Side-chain swaps in a minibinder against bis(5'-nucleosyl)-tetraphosphatase

The target is bacterial bis(5'-nucleosyl)-tetraphosphatase (symmetrical).

Target sequence: MSEIEKMVREFTESRLSATRLEHVRRVVETIETVATARDLDVIQARTAAWLHDAAKEEKKGSFKDLVERGEIEIDDETFETPKLWHGFHAAYWGRTKFAIDNEDLLEAVRYHPTGAPGMSDYGQALFIADYCEPGREIPGTAEIVETAKSDLNAAALRVVEEKIRYVRENKGKEPHSRSIAYRKWLIDGQSN

Starting binder sequence: HLSREERLAKLEANYERTVRAWRAEEEAARAAGRLEDPDVYEYDADDLGDAADDYRYWRRQILK

Predicted starting complex, target first:
């Protein structure tokens, strides 16, 4: 096992409530299934999954301080959307606490709540696994995981469309523009 | 392989389990003094709201 994966796992285990930690464990298991089928580096995939929610229980003031000091850069739309902050905060910790310089891993963590155009296969796998882990009890996610084993873009597209629909129909607002751009990027990739 | 009624029952059981888990975590945090300053610790409010939103949404999808 990679020293970095072990360090990230132990850190996350120390930071999260039992309920959130069980979600993380299920995401780790789900991304391992997808990464194995896609011949991705499983250590890298599991490390991203362990890290992705590590900052979920952090104080909002701590994040704001980091942004104000220039340690974390975010766009204005994300700054107005605190539910998205934990991805940026966890990616910052990946770089600063664990000396992770693998941008595919950091990008996967940073943008896991919305997706992002041009994400690597690791970013796609984490985005899918976070939505599809079996503890969420979302109908149809087992089929999405099966799709991901042969077609990451198709699986990711279904996830982002369900998330966009959820935000519009259940919260009565537009989703973050990054998710809209991600959906378009995925659709454009299918037509090639 | 699951009927609509079985999916509803599973969704309801999951929601009840989630609420129970989050309330237990809130109680543990209060006992440890982690909830005594609301400006320092924001435990549970968003999570319980998210669980309720998820439950309402997926119940609606199943009943379509």
């Amino acid at each position: 096992m990679s020293e970095i994966e072990k360090m990230v796992r132990e850190f996350t285990e120390s930071r999260l409530s039992a309920t959130r930690l069980e979600h993380v464990r299920r995401v780790v298991e789900t991304i391992e299934t997808v990464a194995t089928a896609r011949d991705l580096d499983v250590i890298q995939a599991r490390t991203a999954a362990w890290l992705h929610d590590a900052a979920k229980e952090e104080k909002k003031g701590s994040f704001k301080d980091l942004v104000e000091r220039g340690e974390i850069e975010i766009d204005d739309e994300t700054f107005e959307t605190p539910k998205l902050w934990h991805g940026f905060h966890a990616a910052y910790w990946g770089r600063t606490k664990f000396a992770i310089d693998n941008e595919d891993l950091l990008e996967a963590v940073r943008y896991h709540p919305t997706g992002a155009p041009g994400m690597s296969d690791y970013g796609q796998a984490l985005f899918i696994a976070d939505y599809c882990e079996p503890g969420r009890e979302i109908p149809g996610t087992a089929e999405i995981v099966e799709t991901a084993k042969s077609d990451l873009n198709a699986a990711a597209l279904r996830v982002v469309e369900e998330k966009i629909r959820y935000v519009r129909e259940n919260k009565g607002k537009e989703p973050h523009s990054r998710s809209i751009a991600y959906r378009k990027w995925l659709i454009d990739g299918q037509s090639n | 392989h699951l009927s609509r009624e079985e999916r509803l029952a599973k969704l309801e059981a999951n929601y009840e389990r989630t609420v129970r888990a989050w309330r237990a975590e809130e109680e543990a945090a209060r006992a440890a003094g982690r909830l005594e300053d609301p400006d320092v610790y924001e435990y549970d409010a968003d999570d319980l709201g998210d669980a309720a939103d998820d439950y309402r949404y997926w119940r609606r999808q199943i009943l379509k």

All structures and effects on binding described here are computed predictions, not laboratory measurements.

Given R7G/L11R/V40D, the model expects weaker binding than for the starting design, which remains the current lead. Neither version is placed reliably on the target, so contacts cannot explain the result. Glycine tends to loosen helices, and the other swaps put charges in place of hydrophobic side chains, so the binder's own fold may suffer.

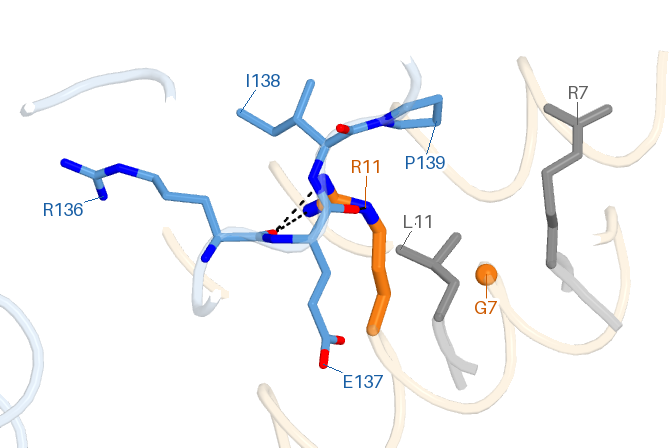
L11R and R7G are shown with old side chains in gray, new ones in orange, and target Arg136, Glu137, Ile138 and Pro139 in blue. These views use one predicted model apiece and draw its polar contacts as dashes; some don't hold up in repeat predictions, and the text doesn't count them.

Once N14H is introduced in the binder's first helix, the predicted interaction strengthens, and this variant becomes the current lead. The binder now takes a definite position, with His14 lying against target Arg136 and Glu137 and hydrogen bonding to Glu137 and the Arg136 backbone. Histidine offers a flat ring with polar nitrogens, which plausibly suits a site with room for both packing and hydrogen bonds.

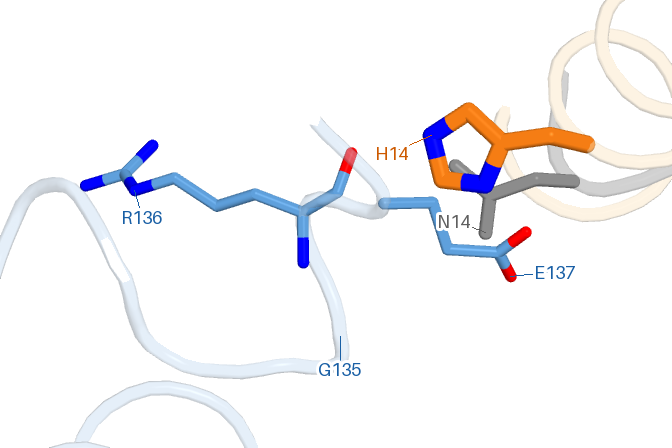
N14H is shown with target Gly135, Arg136 and Glu137.

For Y57Q, in the second helix, the prediction is much weaker binding. Binder Tyr57 rests against target Tyr166 and Asn170, and with glutamine there the model can no longer settle on a placement. A flexible amide probably cannot replace the broad surface of the ring.

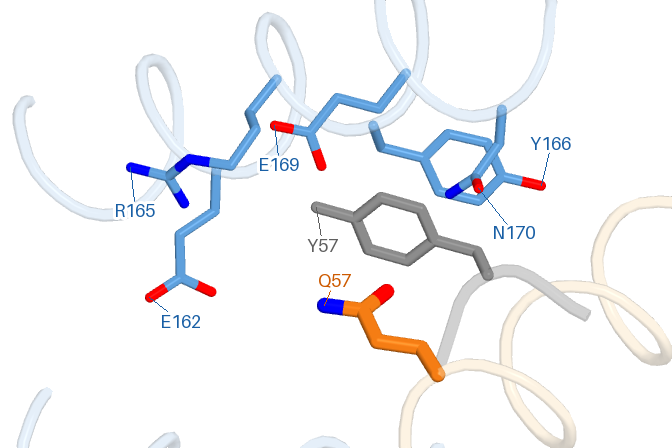
Y57Q is shown with target Arg165, Tyr166, Glu169 and Asn170.

As for H14Q/D37E/D39W, the binder ends up binding far worse in the model, and its position becomes uncertain. In the current lead, His14 holds target Arg136 and Glu137, the binder's loop residue Asp37 forms a salt bridge with target Lys59, and its Asp39 grazes that same lysine. Losing the histidine is a reasonable suspect, but this step cannot separate the swaps.

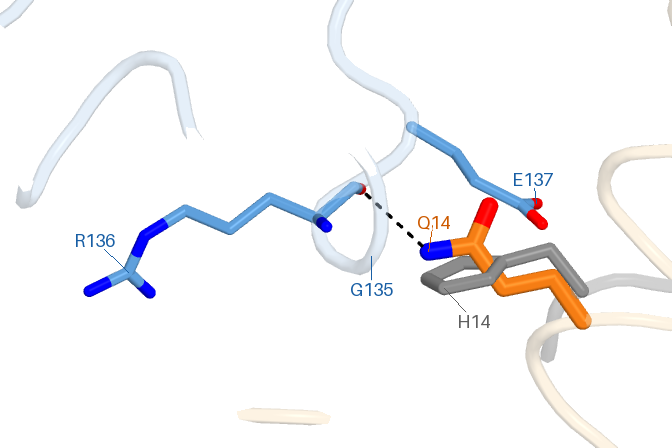
H14Q is shown beside target Gly135, Arg136 and Glu137.

As a variant of the current lead, W22R/D47Q/W58F is predicted to be a much weaker binder, with no dependable placement. Beforehand, binder Trp22 covers target Thr19 and Arg20, binder Asp47 pairs with that arginine, and binder Trp58 leans on target Ile138 and Pro139. The swaps bring a positive charge toward Arg20, neutralize its partner and shrink a hydrophobic contact, any of which could be costly.

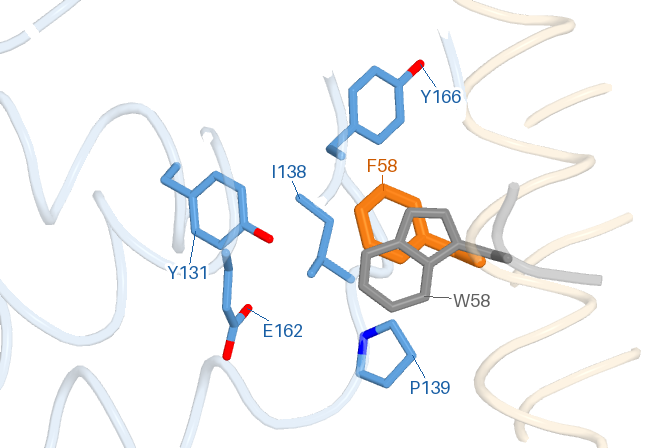
W58F is shown with target Tyr131, Ile138, Pro139, Glu162 and Tyr166.

Given H14Y/D46E/K64R, the model expects greatly diminished binding and again finds no clear arrangement. Binder Asp46 only brushes target Lys83, while binder Lys64 forms a salt bridge with target Glu169, and both swaps preserve charge. Tyrosine is larger than histidine and lacks its ring nitrogens, so it may fit position 14 poorly, though its effect is not isolated.

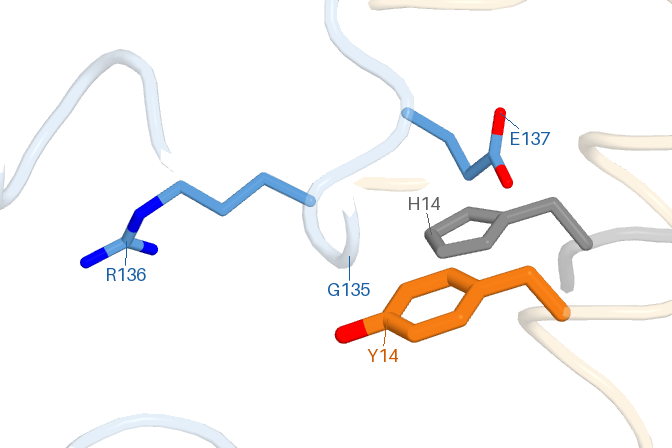
H14Y is shown beside target Gly135, Arg136 and Glu137.

Once E25D shortens a side chain in the first helix, the modelled interaction strengthens, and the swap joins N14H in the current lead. Binder Glu25 hydrogen bonds to target Thr19 and the backbone of Ala18 and Thr19. Aspartate gives up the Ala18 bond, keeps those to Thr19 and adds one to target Ser17. Elsewhere, the backbone of binder Ala21 now bonds to Thr19, and binder Trp58 reaches target Glu162. The shorter acid seems to let the helix sit more snugly.

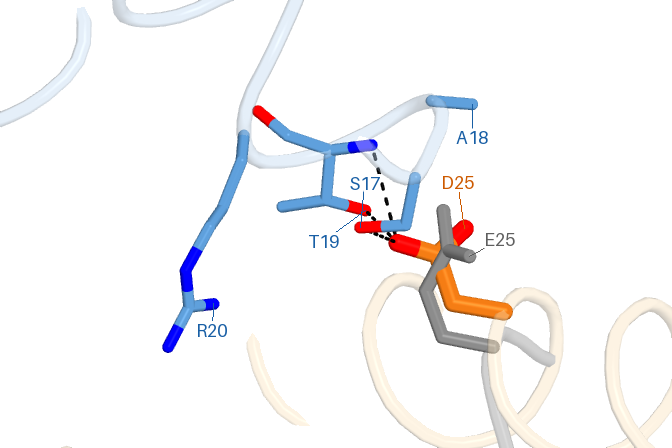
E25D is shown with target Ser17, Ala18, Thr19 and Arg20.

For W22Y/D25E/Q61E, the computed verdict is far weaker binding. Binder Tyr22 still meets target Thr19 but loses the tryptophan's contact with Arg20, while binder Glu25 keeps the hydrogen bonds to target Ser17 and Thr19. Binder Gln61 had hydrogen bonded to target Glu169. Glutamate there gains a salt bridge with target Arg165 but sits near Glu169, a like charge. The binder's His14 and Ala21 also lose contacts, suggesting that the combination disturbs the seating of the first helix.

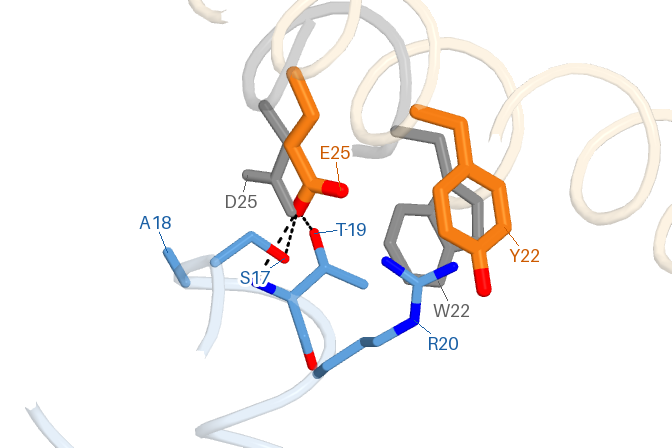
D25E and W22Y are shown with target Ser17, Ala18, Thr19 and Arg20.

As for D53H, in the second helix, predicted binding ends up worse. The backbone hydrogen bond to target Asn170 survives, but the salt bridge with target Lys171 disappears. The negative charge is probably what this side chain contributes.

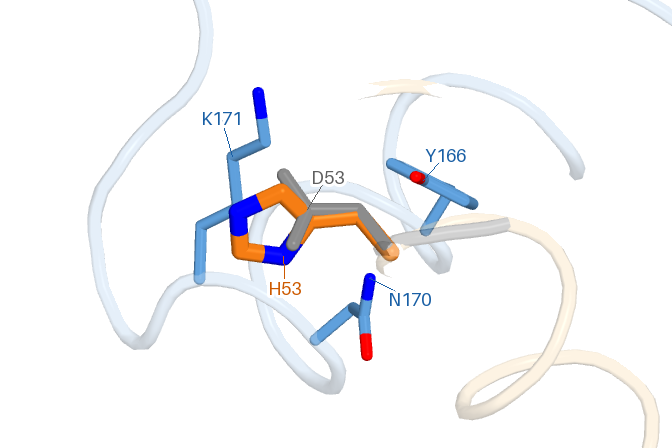
D53H is shown with target Tyr166, Asn170 and Lys171.

As a variant of the current lead, Y57S is expected to bind much more weakly, and its placement is unresolved. Serine retains a hydroxyl but has no ring to lay against target Tyr166 and Asn170. Together with the glutamine result, this suggests that polarity alone cannot do the tyrosine's job.

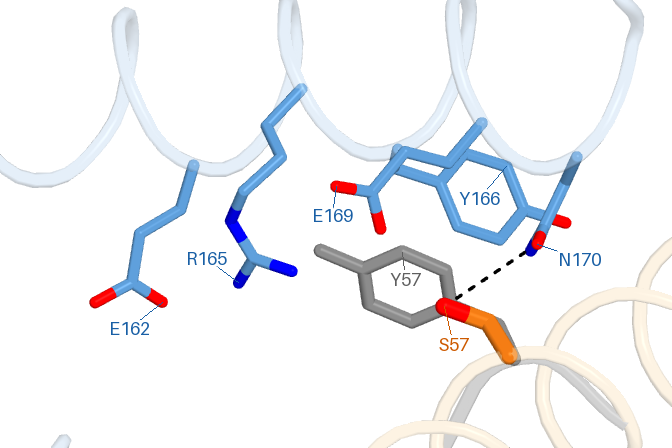
Y57S is shown with target Arg165, Tyr166, Glu169 and Asn170.

Given H14N, which restores the starting residue, the model expects sharply reduced binding. Asparagine still touches target Glu137 but loses the hydrogen bond to it and all contact with target Arg136. The salt bridge from binder Lys64 to target Glu169 goes too, so the histidine may help orient the whole binder.

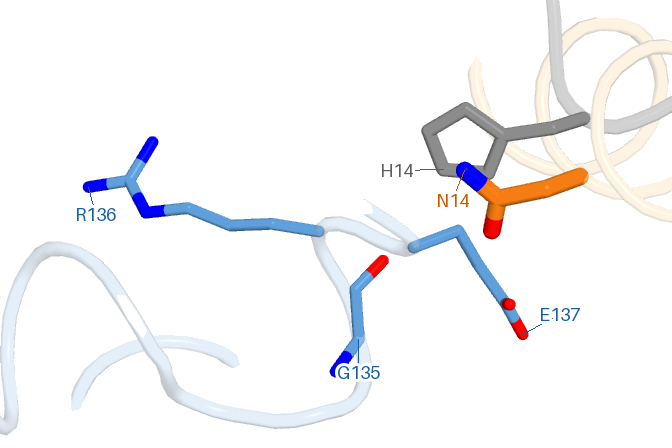
H14N is shown with target Gly135, Arg136 and Glu137.

Once D53F is introduced, the predicted interaction weakens. As with histidine, the backbone still bonds to target Asn170 while the pairing with target Lys171 is lost. Phenylalanine finds no new packing in exchange, which supports the view that charge matters more than bulk here.

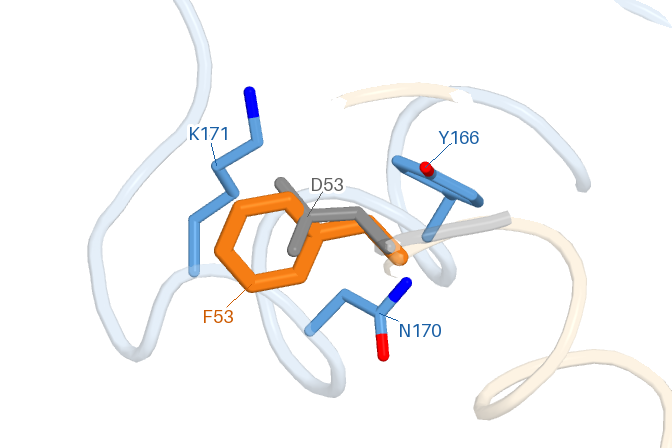
D53F is shown with target Tyr166, Asn170 and Lys171.

For Q61W, late in the second helix, the model's call is weaker binding. The swap trades a hydrogen bond to target Glu169 for contact with target Pro139. Tryptophan often stacks well on proline, but here that apparently does not repay the lost polar interaction.

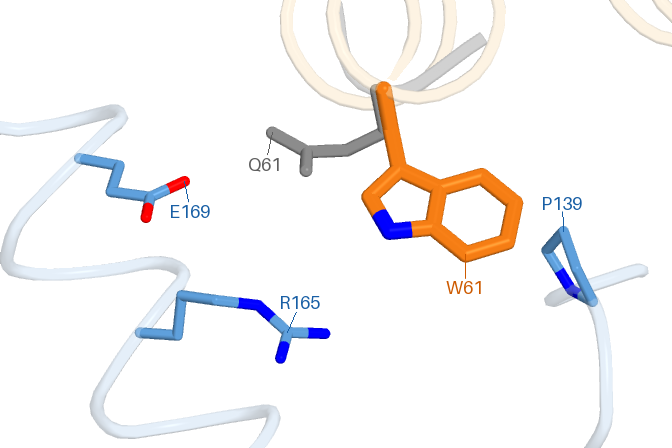
Q61W is shown with target Pro139, Arg165 and Glu169.

As for W58M, the binder comes out with lower predicted affinity. Methionine still reaches target Ile138 and Pro139 but not Glu162, and binder Lys64 loses its salt bridge with target Glu169. A slim, flexible hydrophobic chain likely supports this end of the helix less well than a broad, rigid ring.

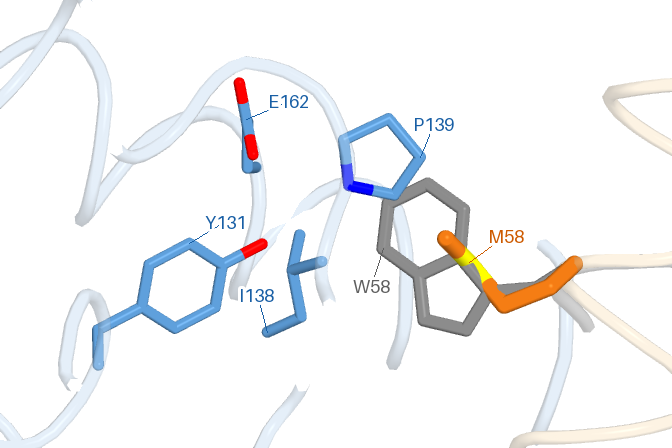
W58M is shown with target Tyr131, Ile138, Pro139 and Glu162.

As a variant of the current lead, H14N/D47A/D53E is a weaker binder in the model. Binder Asn14 keeps only its packing against target Glu137, and binder Ala47 merely grazes target Arg20 where aspartate made a salt bridge. Binder Glu53 holds target Lys171 but loses the backbone bond to Asn170, and binder Trp58 slips off target Glu162. The drop is milder than for H14N alone, which these contacts do not explain.

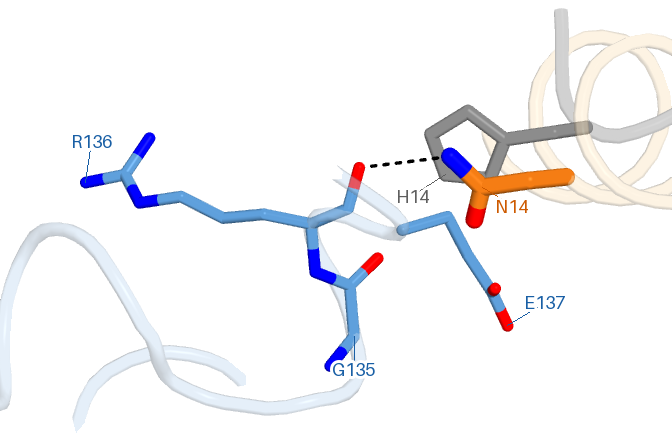
H14N is shown beside target Gly135, Arg136 and Glu137.

Given Y41R/D44F/D47E, all in the second helix, the model expects greatly improved binding, and all three swaps enter the current lead. Binder positions 41 and 44 have no consistent target contact before or after, and Glu47 pairs with target Arg20 just as aspartate did. The contacts therefore leave the gain unexplained. Aspartate is a poor helix former, so replacing it may steady the binder, but no single swap can take the credit.

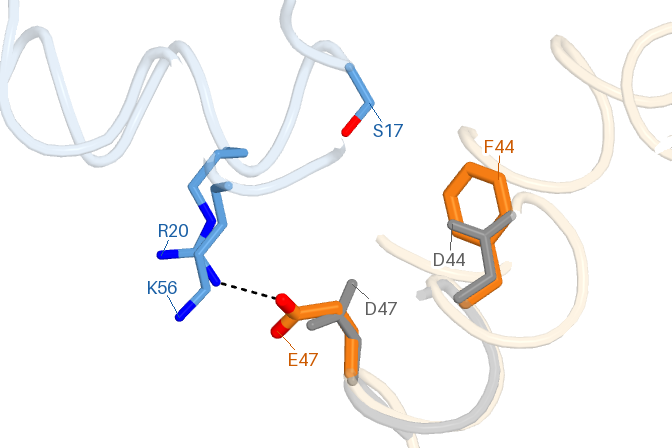
D47E and D44F are shown with target Ser17, Arg20 and Lys56.

Once D25I/D39Q/K64G is introduced, the computed interaction weakens greatly, so the current lead stands. Binder Ile25 touches target Ser17 and Thr19 but cannot make the aspartate's hydrogen bonds, and binder Gly64 has no side chain to pair with target Glu169. Binder Gln39 stays against target Lys59 and gains a bond to the Lys60 backbone. That gain appears outweighed, especially as binder Ala21 leaves Thr19 and binder His14 loses its bond to the target Arg136 backbone.

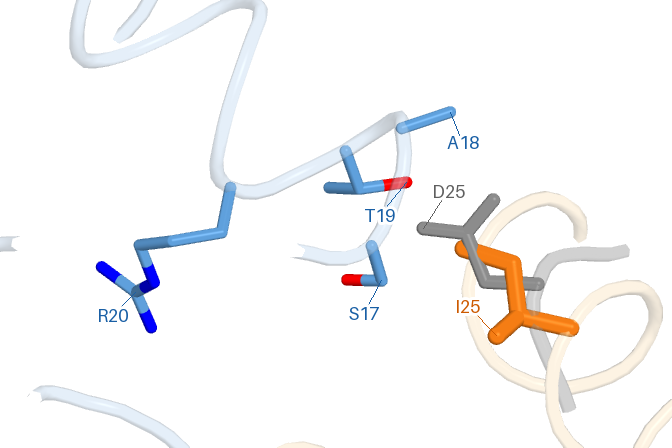
D25I is shown with target Ser17, Ala18, Thr19 and Arg20.

The best design overall carries N14H/E25D/Y41R/D44F/D47E. It has a confidently modelled interface and is predicted to bind far better than the start.

Its sequence: HLSREERLAKLEAHYERTVRAWRADEEAARAAGRLEDPDVREYFADELGDAADDYRYWRRQILK

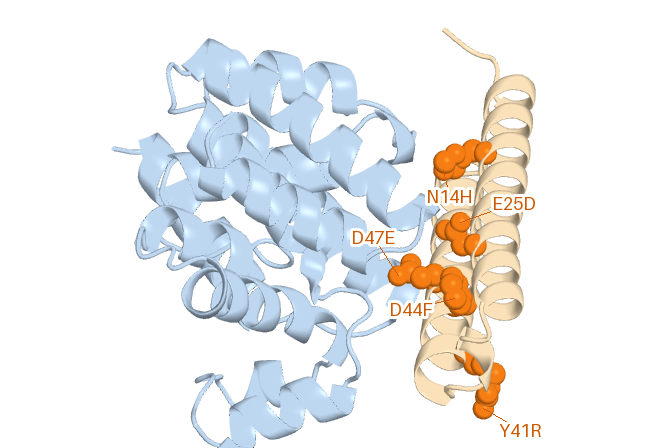
The whole final complex is shown with the target in pale blue, the binder in pale orange, and side chains that differ from the start as orange spheres.

On the binder's first helix, the predictions favor compact side chains that both pack and hydrogen bond: histidine at 14 against target Arg136 and Glu137, and aspartate at 25 against target Ser17 and Thr19. On the second helix they favor large aromatics, with Tyr57 on target Tyr166 and Asn170 and Trp58 on target Ile138 and Pro139. Beside these, they prefer Asp53 for target Lys171 and the neutral Gln61 for target Glu169.

The favored design also sets Trp22 and an acid at 47 against target Arg20, Asp37 against target Lys59, and Lys64 against target Glu169, although these positions are varied only in combination. Binder Arg41, Phe44 and Glu47 are likewise supported only as a set. The predictions argue against asparagine at 14, shrinking the aromatics at 57 or 58, removing the charge at 53, and trading the hydrogen bond at 61 for bulk.